# Designing a minibinder against a capsid protein

The target is a capsid protein from Candidatus Magnetoglobus multicellularis str. Araruama.

Target sequence: MMRPGALLYNPRPLKRRRISRKQFNRRYAAIPKRLYPEMKQFVKSAMSTGSTDMIHSDVPLDMTQGDAGDQFLGCKFRAWRLRVMYRIGTAPARVFVLIPKDANIVTPPTPSTIEEPWPTDQFTVLADKCVGVDSTVKFGSFDVKLNLPVMMDKTGANVLRNNIIVGVLCIGAATASTCGYALWYTDH

Starting binder: QQQQRTPNGATLSDYVQNQQEYRAEKAAAQAADPAGFSMAKFNKAFQPRQQQRQQQRQQQQKKKKKKQ

Folding the sequences together gives this model.
């Protein structure tokens, strides 16, 4: 966009470049402002259980501390929206998004039957998508609105507040289910 | 007092220790039997161990409190 010679003609400060309404409208009309998002996106490729009865992951622990567009600076970020994608095997399944109410809760519950309700005294249930055995459509997706401040420790390796647990519960044999997600967040 | 804080106010060492233990033990179990690893079986076995460790930490905190 900018040529080197053009930069030499525009003296400082940089603030004037950003707030000069007339220059901004002419130059930046060709560059959509949404190419400057504070909003970042992290994508987790599908997780597979092989032939297990549950898969899950902790969204903040799948992420990495850093400057990249799918990382977070510091030890805090605000989660805004989560899209979950899933493919269910041959057993009935529940695709879930849970927030444990206590940071010491590091696992989802392990129900004995597929219909057992999540314990809402221990978890906030943001999503509970049920897919039956007779469904001919076992691939799907859904969005969850979050607006949650997530706090990590200084290393970015441990969740101190508002962990987000995404997973699939399927009770029975044998064909793997998969689950992946995209998170939209800001890190300041 | 070990349980003096809400989930967002619990002591930092309790959160970190539990998460580190969970991750380390899960990774070890997956490495020991990658084809046979079951997330649900592992989680079910981990919960009693976590409760026992929390009880031991609470007993140590009560012991420390009595010495004061």
């Amino acid at each position: 966009m900018m040529r080197p010679g053009a930069l030499l003609y525009n003296p400082r400060p940089l603030k004037r470049r950003r707030i000069s309404r007339k220059q901004f409208n002419r130059r930046y009309a060709a560059i959509p402002k949404r190419l400057y998002p504070e909003m970042k996106q992290f994508v987790k490729s599908a997780m597979s259980t092989g032939s297990t009865d549950m898969i899950h992951s902790d969204v903040p622990l799948d992420m990495t501390q850093g400057d990249a567009g799918d990382q977070f600076l510091g030890c805090k970020f605000r989660a805004w929206r989560l899209r979950v994608m899933y493919r269910i095997g041959t057993a009935p399944a529940r695709v879930f998004v849970l927030i444990p109410k206590d940071a010491n809760i590091v696992t989802p519950p392990t129900p004995s039957t597929i219909e057992e309700p999540w314990p809402t005294d221990q978890f906030t249930v943001l999503a509970d998508k049920c897919v039956g055995v007779d469904s001919t459509v076992k691939f799907g997706s859904f969005d969850v609105k979050l607006n949650l401040p997530v706090m990590m420790d200084k290393t970015g390796a441990n969740v101190l507040r508002n962990n987000i647990i995404v997973g699939v519960l399927c009770i029975g044999a044998a064909t793997a289910s998969t689950c992946g997600y995209a998170l939209w967040y800001t890190d300041h | 007092q070990q349980q003096q804080r809400t989930p967002n106010g619990a002591t930092l060492s309790d959160y970190v220790q539990n998460q580190q233990e969970y991750r380390a033990e899960k990774a070890a179990a997956q490495a020991a039997d990658p084809a046979g690893f079951s997330m649900a079986k592992f989680n079910k076995a981990f919960q009693p161990r976590q409760q026992q460790r929390q009880q031991q930490r609470q007993q140590q905190q009560k012991k420390k409190k009595k010495k004061q």

Every structure and binding outcome here comes from computation, not measurement.

## The binder's loops and helices

Do N8D and Y22T together hurt the starting binder's binding?

Yes, they are predicted to hurt it. N8D adds a negative charge to the N-terminal loop, and Y22T replaces an aromatic ring in helix 1 with a small, branched side chain. Neither design has a reliable placement on the target, so contacts cannot explain the decline. The starting binder remains the parent, meaning the best design so far, on which the next variant is built.

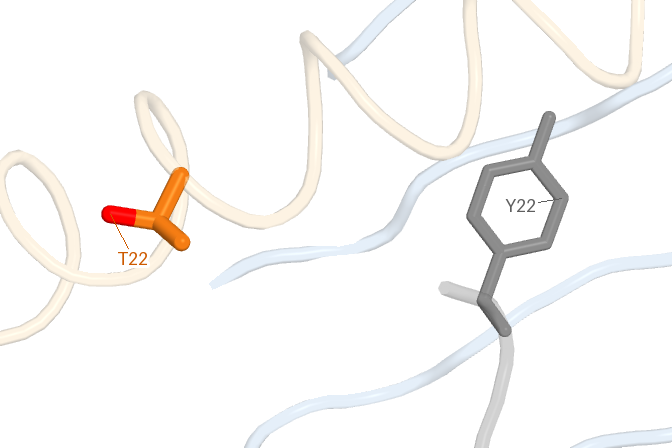
Y22T, with the old binder laid onto the new pose, the old side chain gray and the new one orange; no target residue (blue in these close-ups) is near enough to draw. Each close-up shows one of several predicted models, with close polar atoms joined by dashes; the description keeps to bonds found in a majority of the models.

Is the pair P7K and F37L favourable or unfavourable for binding?

Unfavourable, the prediction says. P7K replaces a rigid proline in the N-terminal loop with a flexible, charged lysine, while F37L removes a ring from the loop between the helices. The binding mode stays uncertain, and neither swap can be singled out. Both are dropped.

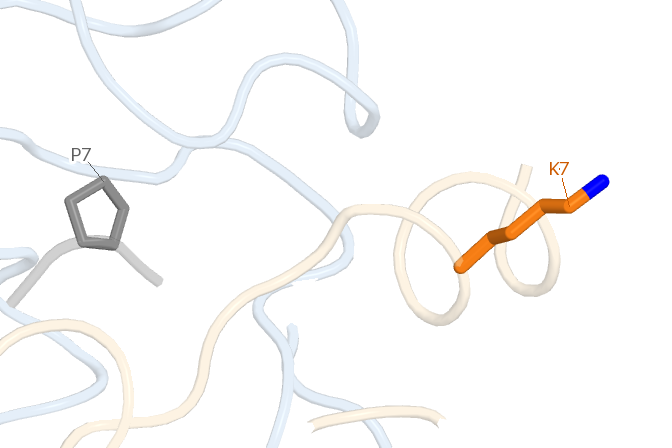
P7K, with the old binder laid onto the new pose and no target residue close enough to show.

Say we make K67Q: gain, loss or no real change in binding?

No real change is predicted. The swap removes a positive charge at the far end of helix 2, and the binder still lacks a convincing position on the target. The parent stays.

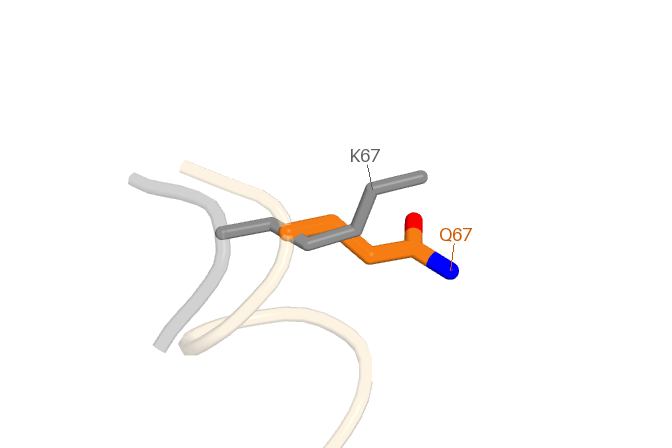
K67Q, with the old binder laid onto the new pose and no target residue within drawing range.

How does a variant with Y22F and Q47H compare with the parent?

It probably underperforms. Y22F removes a hydroxyl in helix 1, and Q47H replaces an amide with an imidazole ring in helix 2. With no trustworthy complex for either design, the cause is unclear. Neither swap is kept.

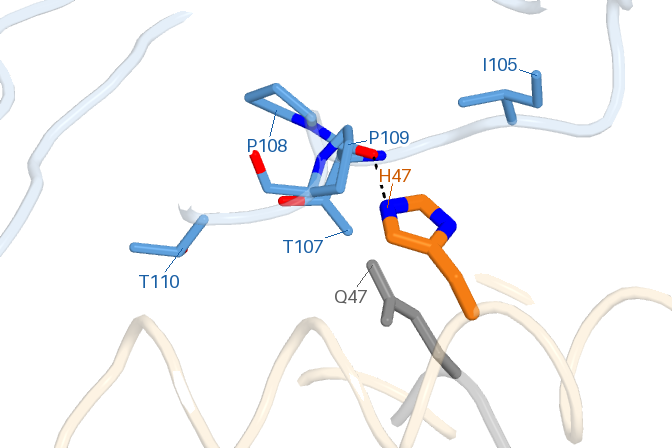
Q47H beside target residues I105, T107, P108, P109 and T110.

## The start of helix 2

Is binding worse or better with A40L?

Far better, as modelled. With alanine near the start of helix 2, the binder has no dependable pose. With leucine it settles onto the target: L40 lies against target D53, M54, T110, L169 and I171, and its backbone hydrogen-bonds to D53.

Target M54, L169 and I171 offer a hydrophobic patch. Leucine probably reaches and covers a surface that alanine's methyl group cannot, giving the binder an anchor. This variant becomes the parent.

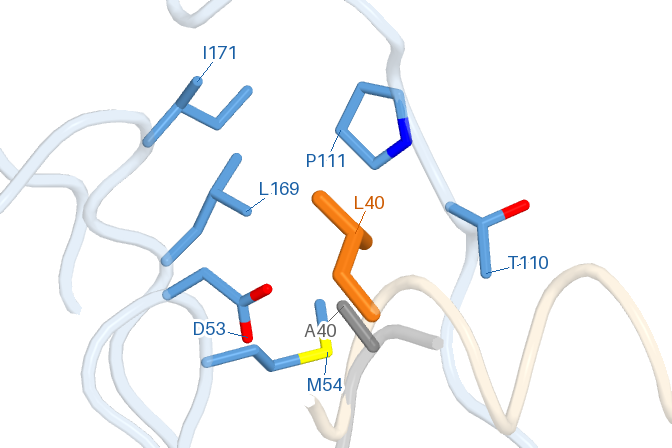
A40L among target residues D53, M54, T110, P111, L169 and I171.

## Along helix 1

After L12E, how well does the binder bind?

Probably better than before. Both leucine and glutamate at this helix 1 position rest against target L160, so the contacts do not explain the gain. Glutamate may keep the packing through its carbon stem while its charged tip faces water, and a negative charge near a helix's N-terminus often stabilizes it. L12E is carried forward.

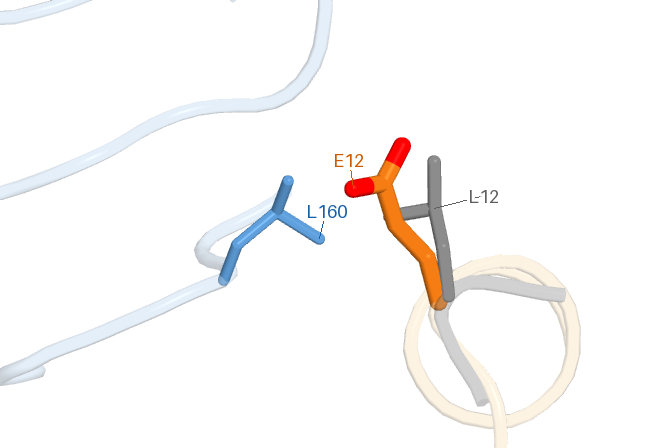
L12E next to target L160.

Do V16L and F46M together hurt binding?

Yes, the prediction is weaker binding. In helix 1, V16 touches target D153 and N158, whereas leucine keeps only N158. In helix 2, F46 lies against target V106, whereas methionine merely grazes target T107.

Other contacts shift too. Binder E12 loses target L160, and binder Q19 trades packing against target V159 for V106. Binder N18 now hydrogen-bonds to the backbone of target N104 in place of its earlier bond, and the backbone of binder Y15 also bonds to N104. Helix 1 appears to sit differently, but either swap could be responsible. The parent stays.

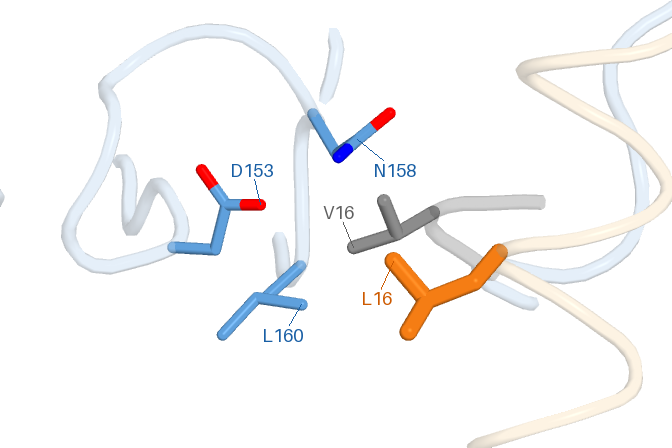
V16L with target residues D153, N158 and L160.

Is Q19F favourable or unfavourable?

It is predicted to be strongly unfavourable. In the middle of helix 1, Q19 nestles against target N158 and V159 and hydrogen-bonds to the V159 backbone. Phenylalanine keeps those neighbours and reaches target L61 and V106 as well, but cannot make that bond.

The ring may leave a polar backbone group covered and without a partner, or it may simply crowd the site. Touching more hydrophobic residues is not enough here, and Q19 is retained.

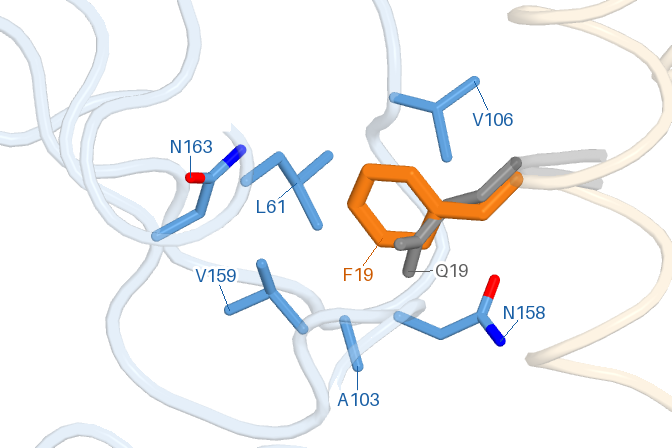
Q19F surrounded by target residues L61, A103, V106, N158, V159 and N163.

## In and around the connecting loop

Say we introduce P34Q: gain, loss or no real change?

A large predicted loss. P34, in the loop between the helices, only brushes target G50, yet with glutamine the binder no longer docks reliably. So faint a contact hardly explains the result. Proline restricts the backbone, and it may hold the loop in a shape that positions helix 2. The swap is dropped.

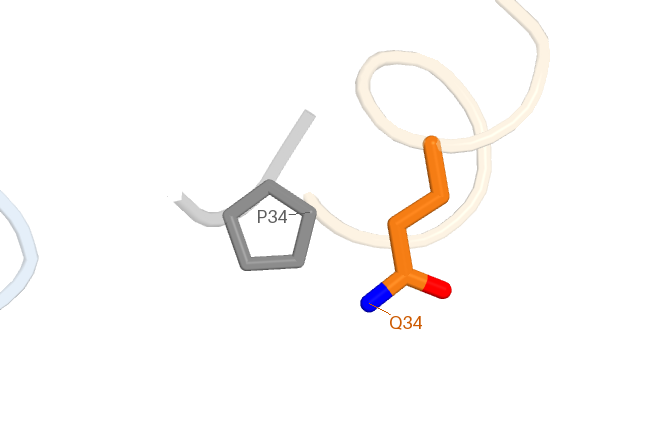
P34Q, with the variant laid onto the earlier design's pose and no target residue near enough to appear.

How does S38Q compare with the parent?

It probably underperforms by a wide margin. S38 sits just before helix 2 and hydrogen-bonds to target D53. With glutamine, the placement of the whole binder becomes uncertain.

Glutamine can also donate a hydrogen bond, but its polar group lies farther from the backbone, so the site probably needs serine's short reach. Serine is also good at capping the start of a helix, which may matter so near binder L40. S38 stays.

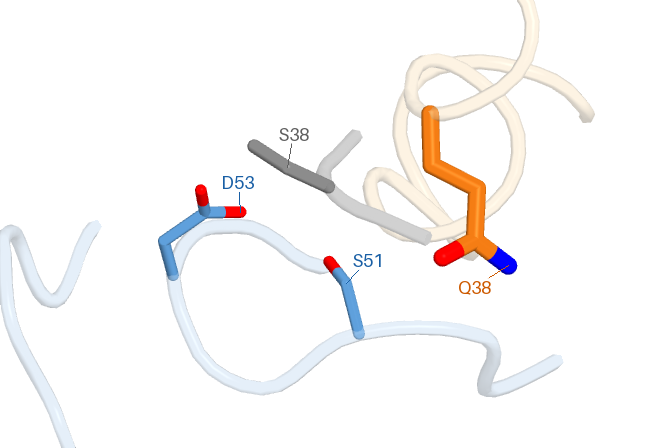
S38Q, with the variant laid onto the earlier design's pose, near target S51 and D53.

Is binding worse or better with F37E?

Much worse, by prediction. The ring of loop residue F37 rests against target S51, and the glutamate variant has no well-defined pose. A flexible, charged side chain is probably a poor substitute for a broad nonpolar ring, which may both meet the target and brace the binder's loop. The parent is unchanged.

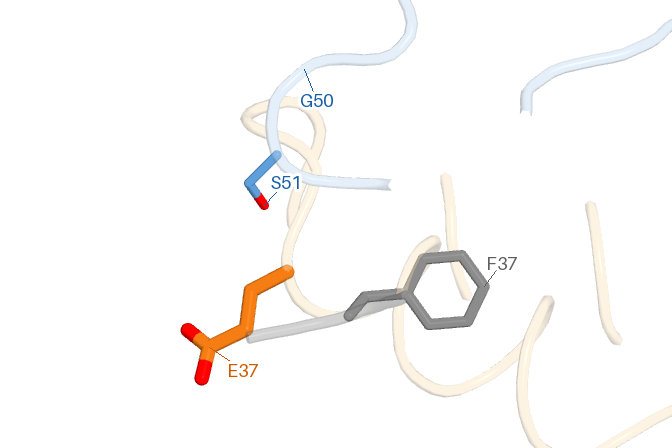
F37E beside target G50 and S51.

After Q30L and F37A, how well does the binder bind?

Probably far less well than before. In the parent, Q30 in helix 1 lightly touches target T49 and G50, while F37 meets target S51. The variant cannot be placed with confidence.

Since replacing F37 alone with glutamate is so costly in the model, losing the ring is a plausible cause. Q30L is never tested alone, however, and may contribute. Both swaps are discarded.

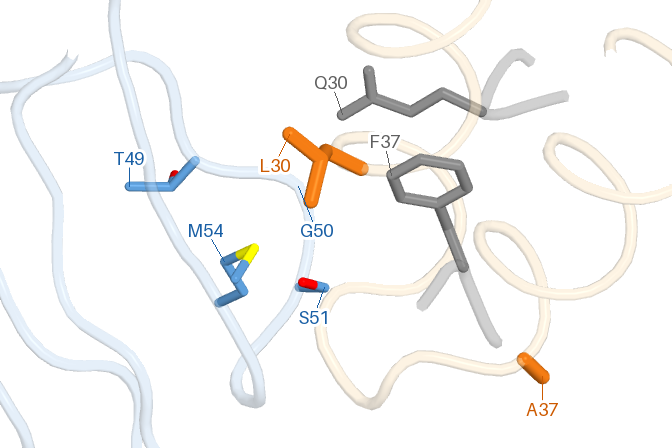
F37A and Q30L, with the variant laid onto the earlier design's pose, alongside target T49, G50, S51 and M54.

## The face of helix 2 and the binder's N-terminal region

Do Y15V and N43D together hurt binding?

No, they are predicted to help. In helix 1, Y15 touches target A103, N104 and L160, and the smaller valine keeps A103 and N104. In helix 2, both N43 and D43 hydrogen-bond to target H56 and lie against target T107.

The new contacts appear in the binder's N-terminal loop: T6 hydrogen-bonds to target D102, and N8 gains packing and a backbone hydrogen bond with the same residue. Removing the bulky tyrosine may let this loop approach, and aspartate may be a stronger partner for histidine. Neither swap is isolated, so the credit belongs to the pair. This variant becomes the parent.

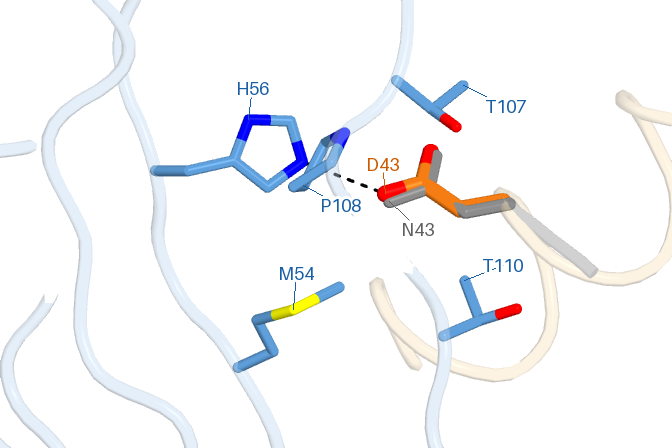
N43D with target residues M54, H56, T107, P108 and T110.

Is the combination of P7Y and L40I favourable or unfavourable?

Unfavourable, as computed. In the N-terminal loop, P7 contacts target D102, while tyrosine meets target A103 instead. Binder T6 loses its hydrogen bond and packing with D102, and binder N8 loses its packing there.

In helix 2, I40 keeps target D53 and M54 as neighbours but lacks leucine's contacts with target T110 and L169 and its backbone bond to D53. Isoleucine branches closer to the backbone and may fit this patch less well. Both sites lose contacts, so neither swap can take sole blame. The parent stays.

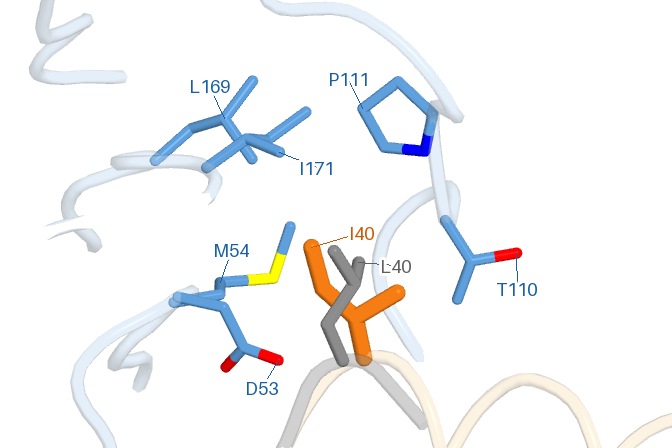
L40I among target residues D53, M54, T110, P111, L169 and I171.

Say we make F46Y: gain, loss or no real change?

A large loss is predicted. The swap adds only a hydroxyl to this helix 2 residue, yet the ring leaves target V106 for T107. Binder T6 and N8 lose hydrogen bonds to target D102, and N8 loses its packing there too.

New contacts do not compensate: binder Q19 bonds to the backbone of target A103, binder R23 meets target L61, and binder M39 meets target I55. The hydroxyl may be hard to accommodate, shifting the binder as a whole. The earlier variant with methionine here also loses the contact between position 46 and V106, suggesting that phenylalanine's shape matters as well as its nonpolar character. F46 is retained.

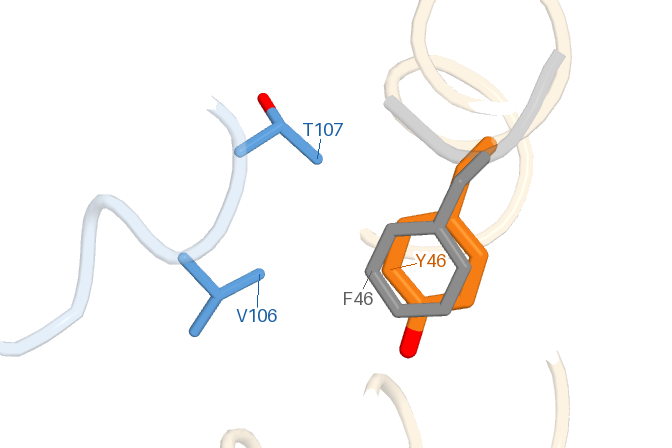
F46Y next to target V106 and T107.

How does K44R compare with the parent?

It probably matches it. Lysine and arginine at this helix 2 position both lie along target T110, and arginine adds a hydrogen bond to the backbone of target P111. That bond brings no clear predicted benefit, perhaps because water can satisfy the same groups. The parent keeps K44.

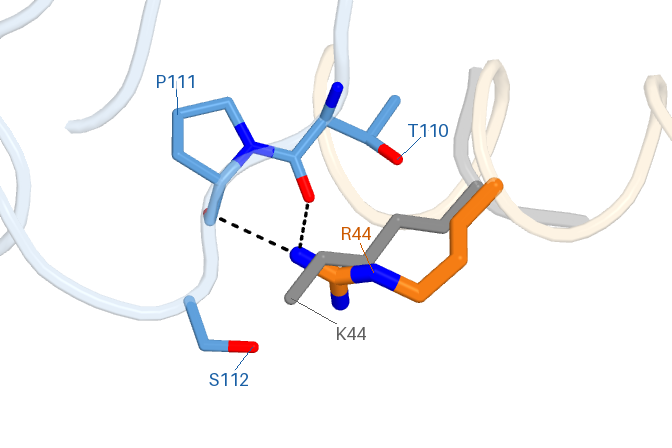
K44R with target residues T110, P111 and S112.

## The whole interface

The best design overall carries L12E, Y15V, A40L and N43D. It is predicted to bind far better than the starting binder, with a confidently modelled interface.

Final binder: QQQQRTPNGATESDVVQNQQEYRAEKAAAQAADPAGFSMLKFDKAFQPRQQQRQQQRQQQQKKKKKKQ

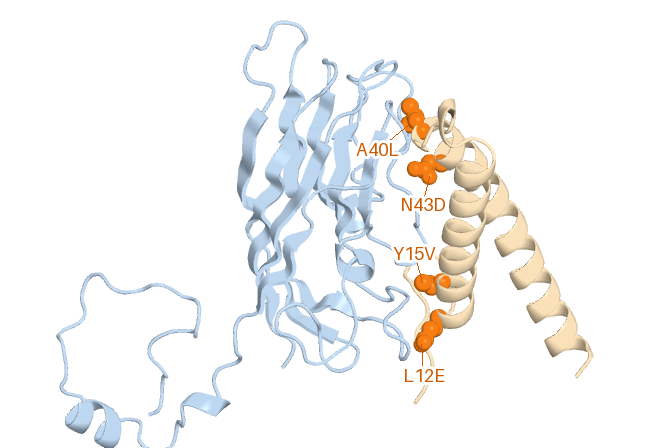
The final complex, with the target pale blue, the binder pale orange and side chains that differ from the start shown as orange spheres.

The predictions favor, above all, leucine at binder position 40, against the hydrophobic patch around target M54 and L169. Alanine is much poorer, and isoleucine loses contacts in a paired swap. Leading into this anchor, they favor a rigid P34, an aromatic F37 against target S51, and a short S38 that hydrogen-bonds to target D53. Farther along helix 2, they favor phenylalanine at position 46 against target V106, while position 44 accepts lysine or arginine.

On helix 1, they favor glutamine at position 19, bonded to the target V159 backbone, and glutamate over leucine at position 12. The smaller V15 and acidic D43 are favored as a pair, with D43 meeting target H56 and the binder's N-terminal loop engaging target D102. The model also has binder N18, Q50 and Q54 bonding to target N104, binder R23 to target A157 and N158, and binder Q47 to target T107, P108 and T110, though no variant tests these positions individually.

The predictions argue against glutamine at binder position 34 or 38, removing the ring at 37, adding a hydroxyl at 46, and trading the hydrogen bond at 19 for hydrophobic bulk.